# Side-chain swaps in a minibinder for a phage baseplate protein

A glycine sits within a helix of this phage baseplate protein. Having no side chain, it leaves a dip in the surface, with threonine, tyrosine and methionine nearby. A 70-residue minibinder is modelled across this patch.

Target sequence: MVIGMCRKTGRTITGWDQFISRVTQVMTTYISARNKVRGFGSQLPATLSLNTNNATLALIQTYAMGAFMNPSNGLEDFEPSRVVAERTQNGTSVTFYGKWNGRVVDPFTIELPQAA

Starting binder: SEYSPKAQFRIMKIIFAKERELGGKELTDDEVLDLMRKGIAEEKDEELKSDLSELYKPYKEVAERRKRNN

Backbone model:
Amino acid sequence: MVIGMCRKTGRTITGWDQFISRVTQVMTTYISARNKVRGFGSQLPATLSLNTNNATLALIQTYAMGAFMNPSNGLEDFEPSRVVAERTQNGTSVTFYGKWNGRVVDPFTIELPQAA
Amino acid sequence: SEYSPKAQFRIMKIIFAKERELGGKELTDDEVLDLMRKGIAEEKDEELKSDLSELYKPYKEVAERRKRNN
């Protein structure tokens, strides 16, 4: 397990697990442009209605990068350096690279379900 | 499939700034493409200019696909 994990049986995990939960919520919560300045979420859910190909993957990567620019998302502790989106059997995986609290961390992945 | 992170940040910064300027108006595909073309034309760093041009291609393809589906 990760060294930074809380040892209180995992019930009140702060730090890394809480951060991953925040990123997951942002990337799976749709936000319209009307709410982008003061609302929570990202445009990634809007990509679920598109056929997944290389062009769609490029937009997914770019929207995911953009979600960190919205201060209402509460992700200022992470500085993204790269986002890679790949088609999977179950949908799309999005892998994030960067610094968390000023330190380079291992890449981590969020799964987006494929639209039916 | 591999796109420059610097170009991605630049495009999102340009789009986000324009949406804020217009009070949160969601830009059409054509407006986004126009902003990208302007950003490419004004960019003096040849490597970033090339990276932005590569990122423009998938944006244009999605925009064209949406027009065909309307």
């Amino acid at each position: 397990m990760v060294i930074g994990m809380c040892r209180k049986t995992g019930r009140t995990i702060t730090g890394w697990d809480q951060f991953i939960s925040r990123v997951t919520q942002v990337m799976t919560t749709y936000i319209s442009a009307r709410n982008k300045v003061r609302g929570f979420g990202s445009q990634l859910p809007a990509t679920l209605s598109l056929n997944t190909n290389n062009a769609t993957l490029a937009l997914i990567q770019t929207y995911a990068m953009g979600a960190f620019m919205n201060p209402s998302n509460g992700l200022e502790d992470f500085e993204p350096s790269r986002v890679v989106a790949e088609r999977t059997q179950n949908g799309t995986s999005v892998t994030f690279y960067g610094k968390w609290n000023g330190r380079v961390v291992d890449p981590f992945t969020i799964e987006l379900p494929q639209a039916a | 499939s591999e796109y420059s992170p610097k170009a991605q940040f630049r495009i999102m910064k340009i789009i986000f700034a324009k949406e804020r300027e217009l009070g949160g108006k969601e830009l059409t595909d054509d407006e986004v493409l126009d902003l990208m073309r302007k950003g490419i034309a004004e960019e003096k760093d040849e490597e970033l200019k090339s990276d932005l041009s590569e990122l423009y291609k998938p944006y244009k393809e999605v925009a064209e696909r949406r027009k065909r589906n309307n």

Every structure and every effect on binding here is computed, not measured. Each variant is compared with the baseline, the best design up to that point.

## M12→F

Swapping binder M12 for phenylalanine makes predicted affinity fall sharply. The methionine, on helix 1, lies against target T62, Y63 and G66. With the ring there, the model cannot place the binder reliably, so a rigid side chain may fit this dip poorly.

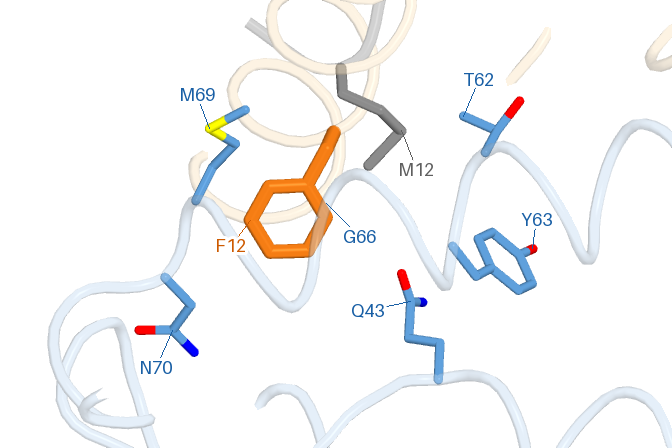
M12→F near target T62, Y63 and G66, with the old side chain gray, the new one orange and target residues blue. Dashes in these pictures mark polar contacts in a single prediction; the text goes by what most predictions agree on, which may be fewer bonds.

## K13→A

With K13→A, the binder is less likely to bind, by the model. The helix 1 lysine rests on target M69, a contact alanine is probably too short to make, though the variant's pose is too uncertain to confirm that.

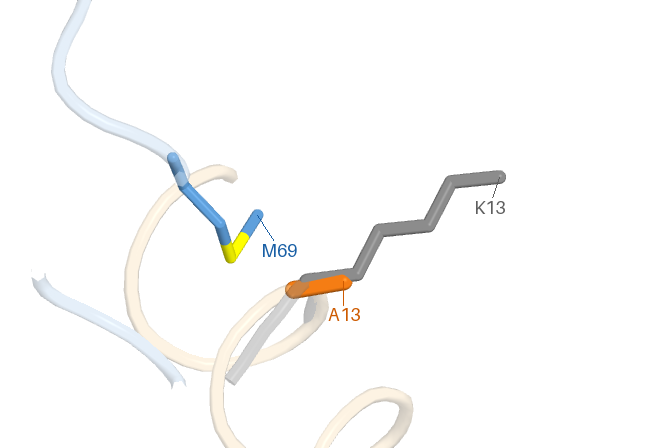
K13→A beside target M69.

## R65→E

R65→E, on binder helix 3, raises predicted affinity greatly. Arginine hydrogen-bonds to target T56, whereas glutamate bonds to target N51 and N53, whose amides are plausible partners for a carboxylate. Binder E19 and E26 also make new contacts with target A33. This variant becomes the baseline.

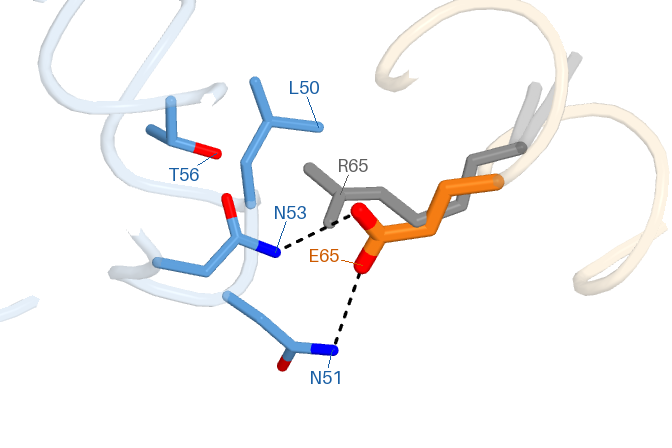
R65→E with target N51, N53 and T56.

## M12→F alongside E65

On the new baseline, M12→F brings a steep fall in predicted affinity. Methionine's fit against target T62, Y63 and G66 again gives way to an unresolved pose, even with binder E65 in place.

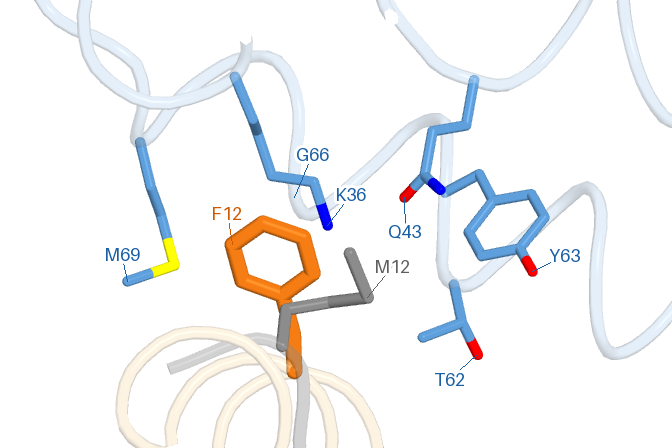
M12→F among target T62, Y63, G66 and M69.

## Y3→F + F9→Y

The model rates Y3→F + F9→Y far less likely to bind. Both rings keep their partners: target A58 for binder loop position 3, and target M65 and M69 for position 9 on helix 1. Elsewhere, binder R20 leaves target V37, and binder E26 loses its bond to the target A33 backbone. The local contacts don't explain the drop, and neither swap can be blamed alone.

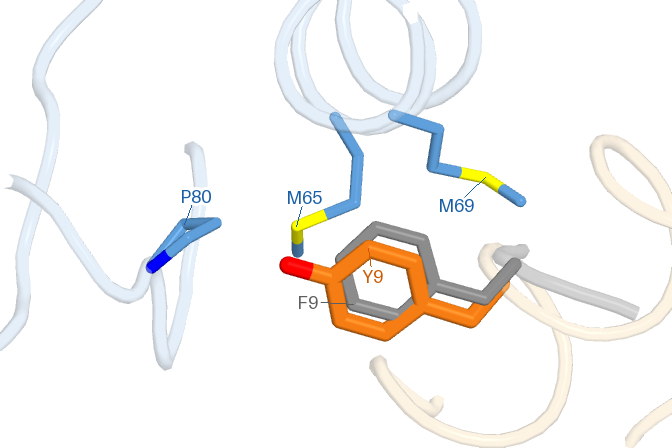
F9→Y near target M65, M69 and P80.

## M12→S

Predicted affinity falls a long way with M12→S. Serine hydrogen-bonds to the backbone of target T62 but gives up methionine's packing. Binder Q8 also loses its bond to that threonine, and binder E19 stops resting on target K36. A small polar group seems a poor substitute for a chain that fills the dip.

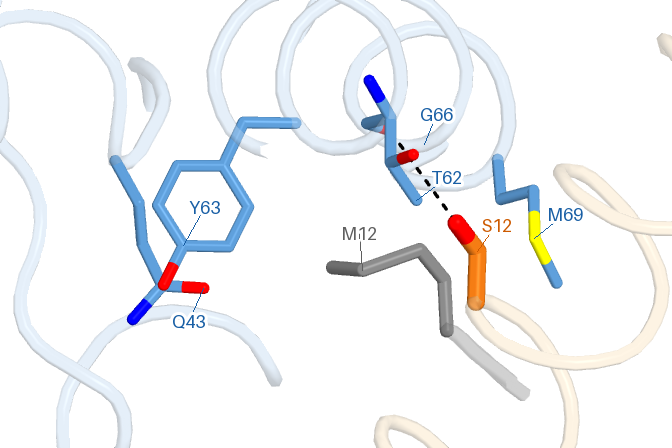
M12→S facing target T62, Y63 and G66.

## Q8→E

Q8→E, on helix 1, leaves the binder much less likely to bind, by the model. Glutamine hydrogen-bonds to target T62 and leans on M65. Glutamate still touches target T62, but bonds to Q61 instead and leaves M65. Several contacts elsewhere go too, including binder E65's bond to target N53. The two side chains are similar in shape, so the added charge or missing hydrogen-bond donor may be responsible.

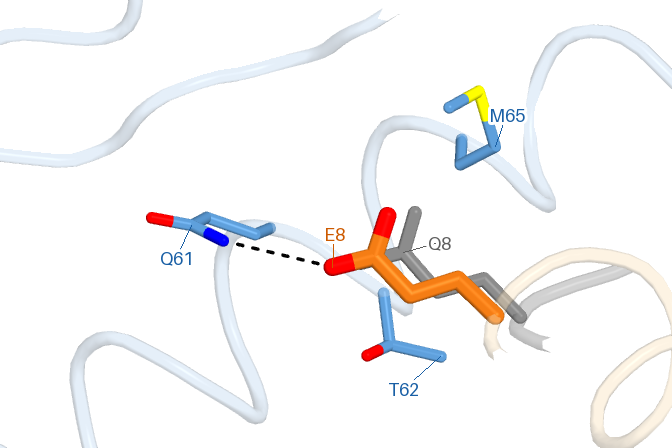
Q8→E with target Q61, T62 and M65.

## F9→R

Predicted affinity rises with F9→R, which joins the baseline. Arginine lies against target M65 and M69 as phenylalanine does, perhaps packing with its long stem while its charge stays in water. Binder M12 now reaches target M69 as binder K13 leaves it, and binder R20 parts from target V37.

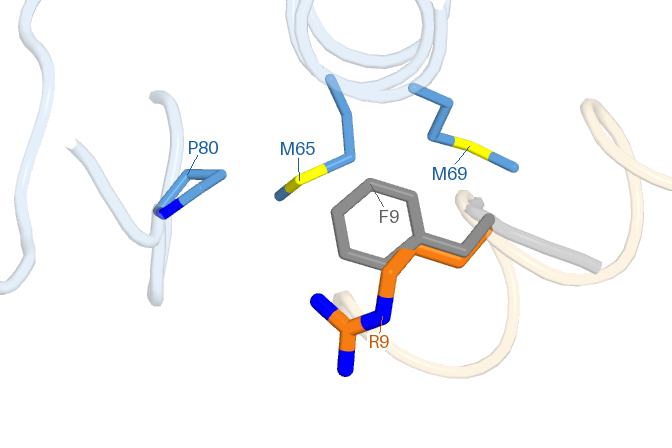
F9→R beside target M65, M69 and P80.

## Q8→H

Q8→H lowers predicted affinity substantially. Histidine keeps the hydrogen bond to target T62 and the packing against T62 and M65, and adds target Q61. Binder E2 also picks up target V84. These contacts don't account for the loss, a reminder that touching more of the target need not help.

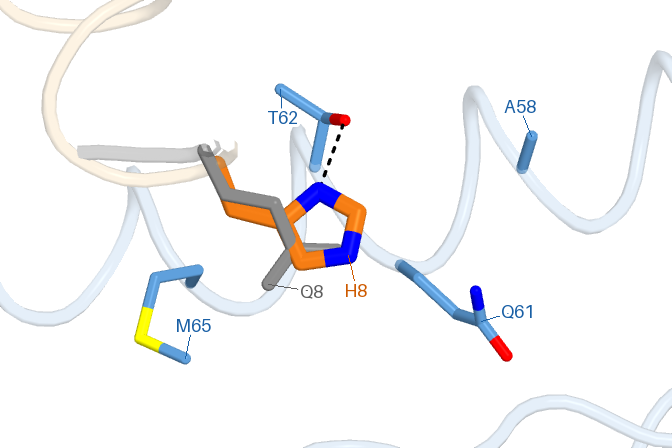
Q8→H near target Q61, T62 and M65.

## F16→Y + Y59→F

Together, F16→Y + Y59→F make binding more likely, by the model, and both are carried forward. On helix 1, the new tyrosine hydrogen-bonds to the backbone of target G66 and trades target K36 for M69. On helix 3, phenylalanine keeps target L59 and T62 and adds Y63. Binder E19 and G24 lose their contacts with target A33 and R34, respectively. A hydroxyl reaching the exposed backbone at a glycine is an appealing explanation, but this variant alone cannot separate the swaps.

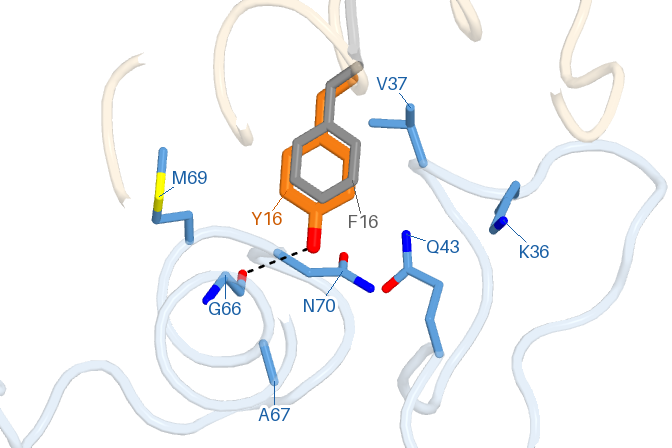
F16→Y with target K36, G66 and M69.

## M12→D + L55→S

M12→D + L55→S sends predicted affinity far down, and no dependable pose emerges. In the baseline, binder M12 covers target T62, Y63, G66 and M69, while binder L55 on helix 3 only grazes that threonine. Burying a charge is probably costly, though losing the leucine could also unsettle the binder's fold.

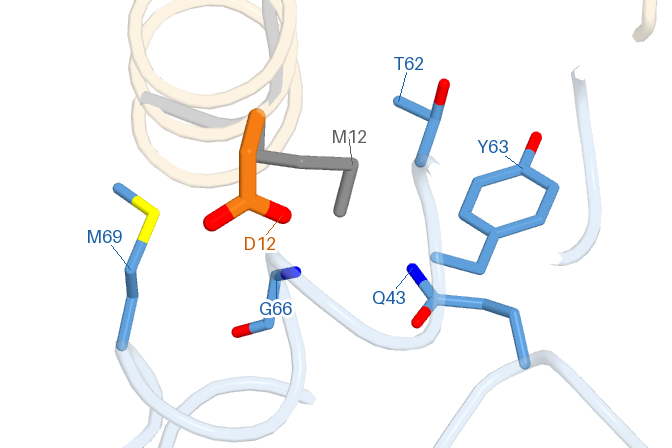
M12→D, laid onto the baseline's pose, near target T62, Y63, G66 and M69.

## F59→Y

Reverting with F59→Y leaves predicted affinity about level, so the baseline keeps F59. Either ring sits against target L59, T62 and Y63. This points to binder Y16 as the likelier source of the earlier paired gain.

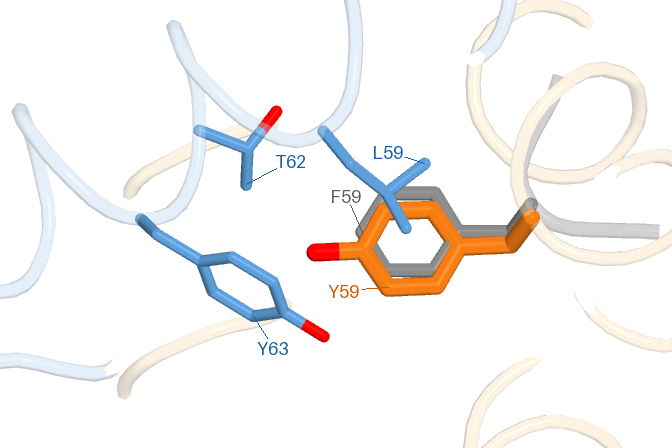
F59→Y beside target L59, T62 and Y63.

## M12→F + G23→S

By the model, M12→F + G23→S is less likely to bind. Phenylalanine keeps target G66 and M69 but loses T62 and Y63, and binder Y16 loses its hold on target G66, suggesting that the ring crowds its neighbour. In the binder loop, glycine has no stable partner and serine only brushes target K36. The earlier single swaps make F12 the main suspect.

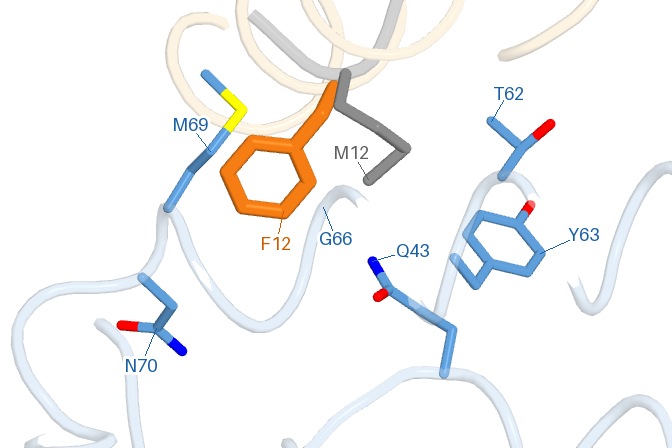
M12→F with target T62, Y63, G66 and M69.

## E26→G

E26→G makes little difference to predicted affinity, and the baseline stands. The binder's loop glutamate hydrogen-bonds to target Y30, while glycine makes no lasting contact. That bond appears dispensable, perhaps because water can replace it.

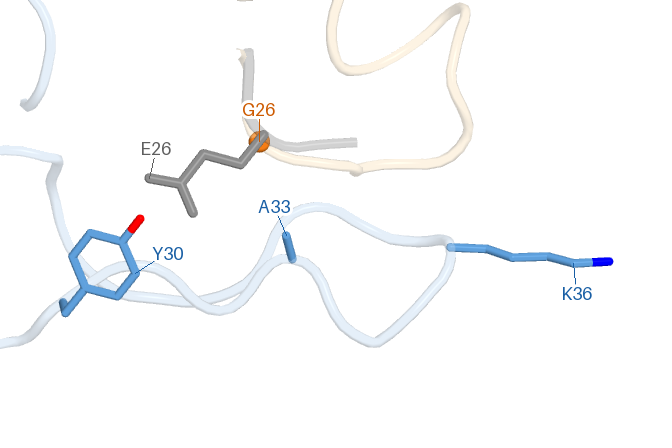
E26→G near target Y30, A33 and K36.

## E2→K + K25→R

With E2→K + K25→R, the model finds binding about as likely as before, and neither loop swap is kept. Binder position 2 loses its salt bridge to target R82, and position 25 has no consistent target partner either way. New contacts, from binder S1 to target Q61 and binder P5 to target R82, may compensate.

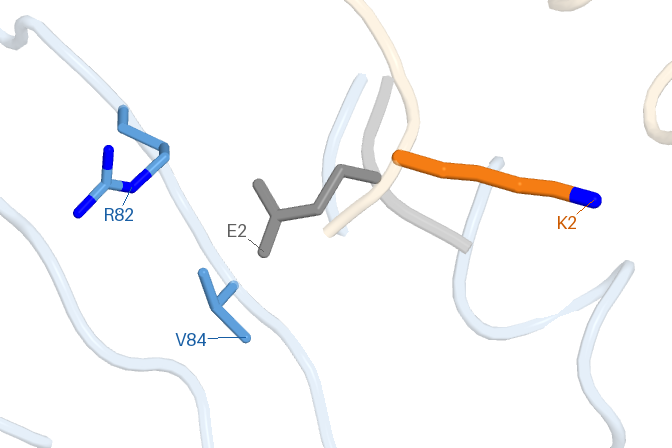
E2→K with target R82 and V84.

## E2→F

Predicted affinity holds roughly steady with E2→F, so E2 stays. The ring rests against target R82 in place of the salt bridge, another sign that this charge pair is optional.

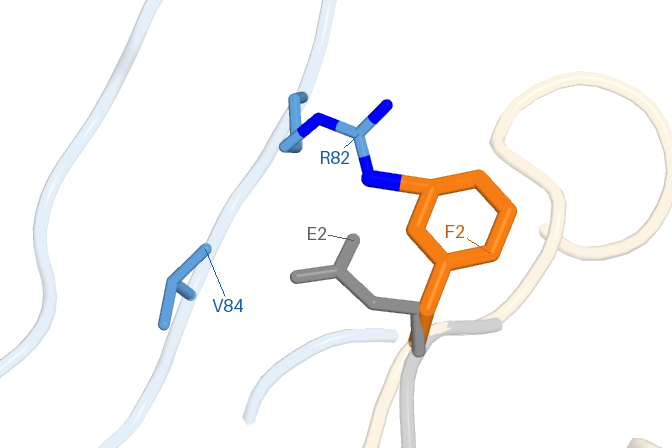
E2→F beside target R82 and V84.

## The resulting design

The best design overall carries F9→R + F16→Y + Y59→F + R65→E. By the model, it is far more likely to bind than the start, and its interface is predicted with confidence.

Final binder: SEYSPKAQRRIMKIIYAKERELGGKELTDDEVLDLMRKGIAEEKDEELKSDLSELYKPFKEVAEERKRNN

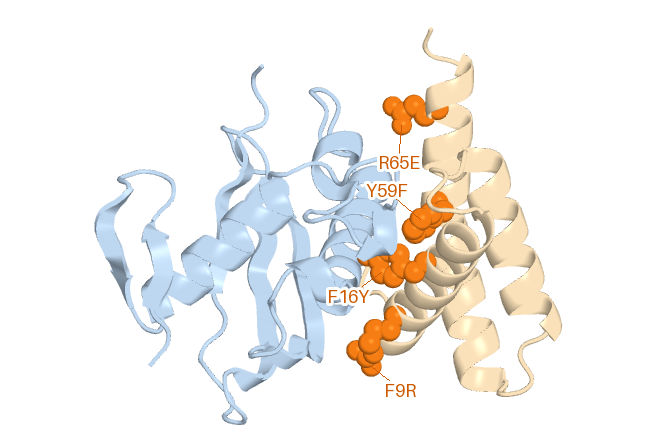
The whole final complex, with the target pale blue, the binder pale orange and side chains that differ from the start as orange spheres.

## What this target wants

The predictions favor a binder whose helix 1 fits closely along the target helix from T62 to M69. Binder position 12 does best with flexible, nonpolar methionine over target G66, and position 8 with glutamine bonded to target T62. Beside them, the model prefers arginine at 9, lying along the target methionines, and probably tyrosine at 16, bonded to the glycine's backbone.

On binder helix 3, the predictions strongly favor glutamate over arginine at 65, facing target N51, and accept either phenylalanine or tyrosine at 59. Binder loop positions 2, 25 and 26 tolerate the swaps tried.

The swaps to avoid, by the model, are phenylalanine, serine and probably aspartate at binder position 12, glutamate or histidine at 8, and the pair Y3→F + F9→Y. Alanine at 13 is also disfavored, at least in the starting design, where the lysine touches target M69.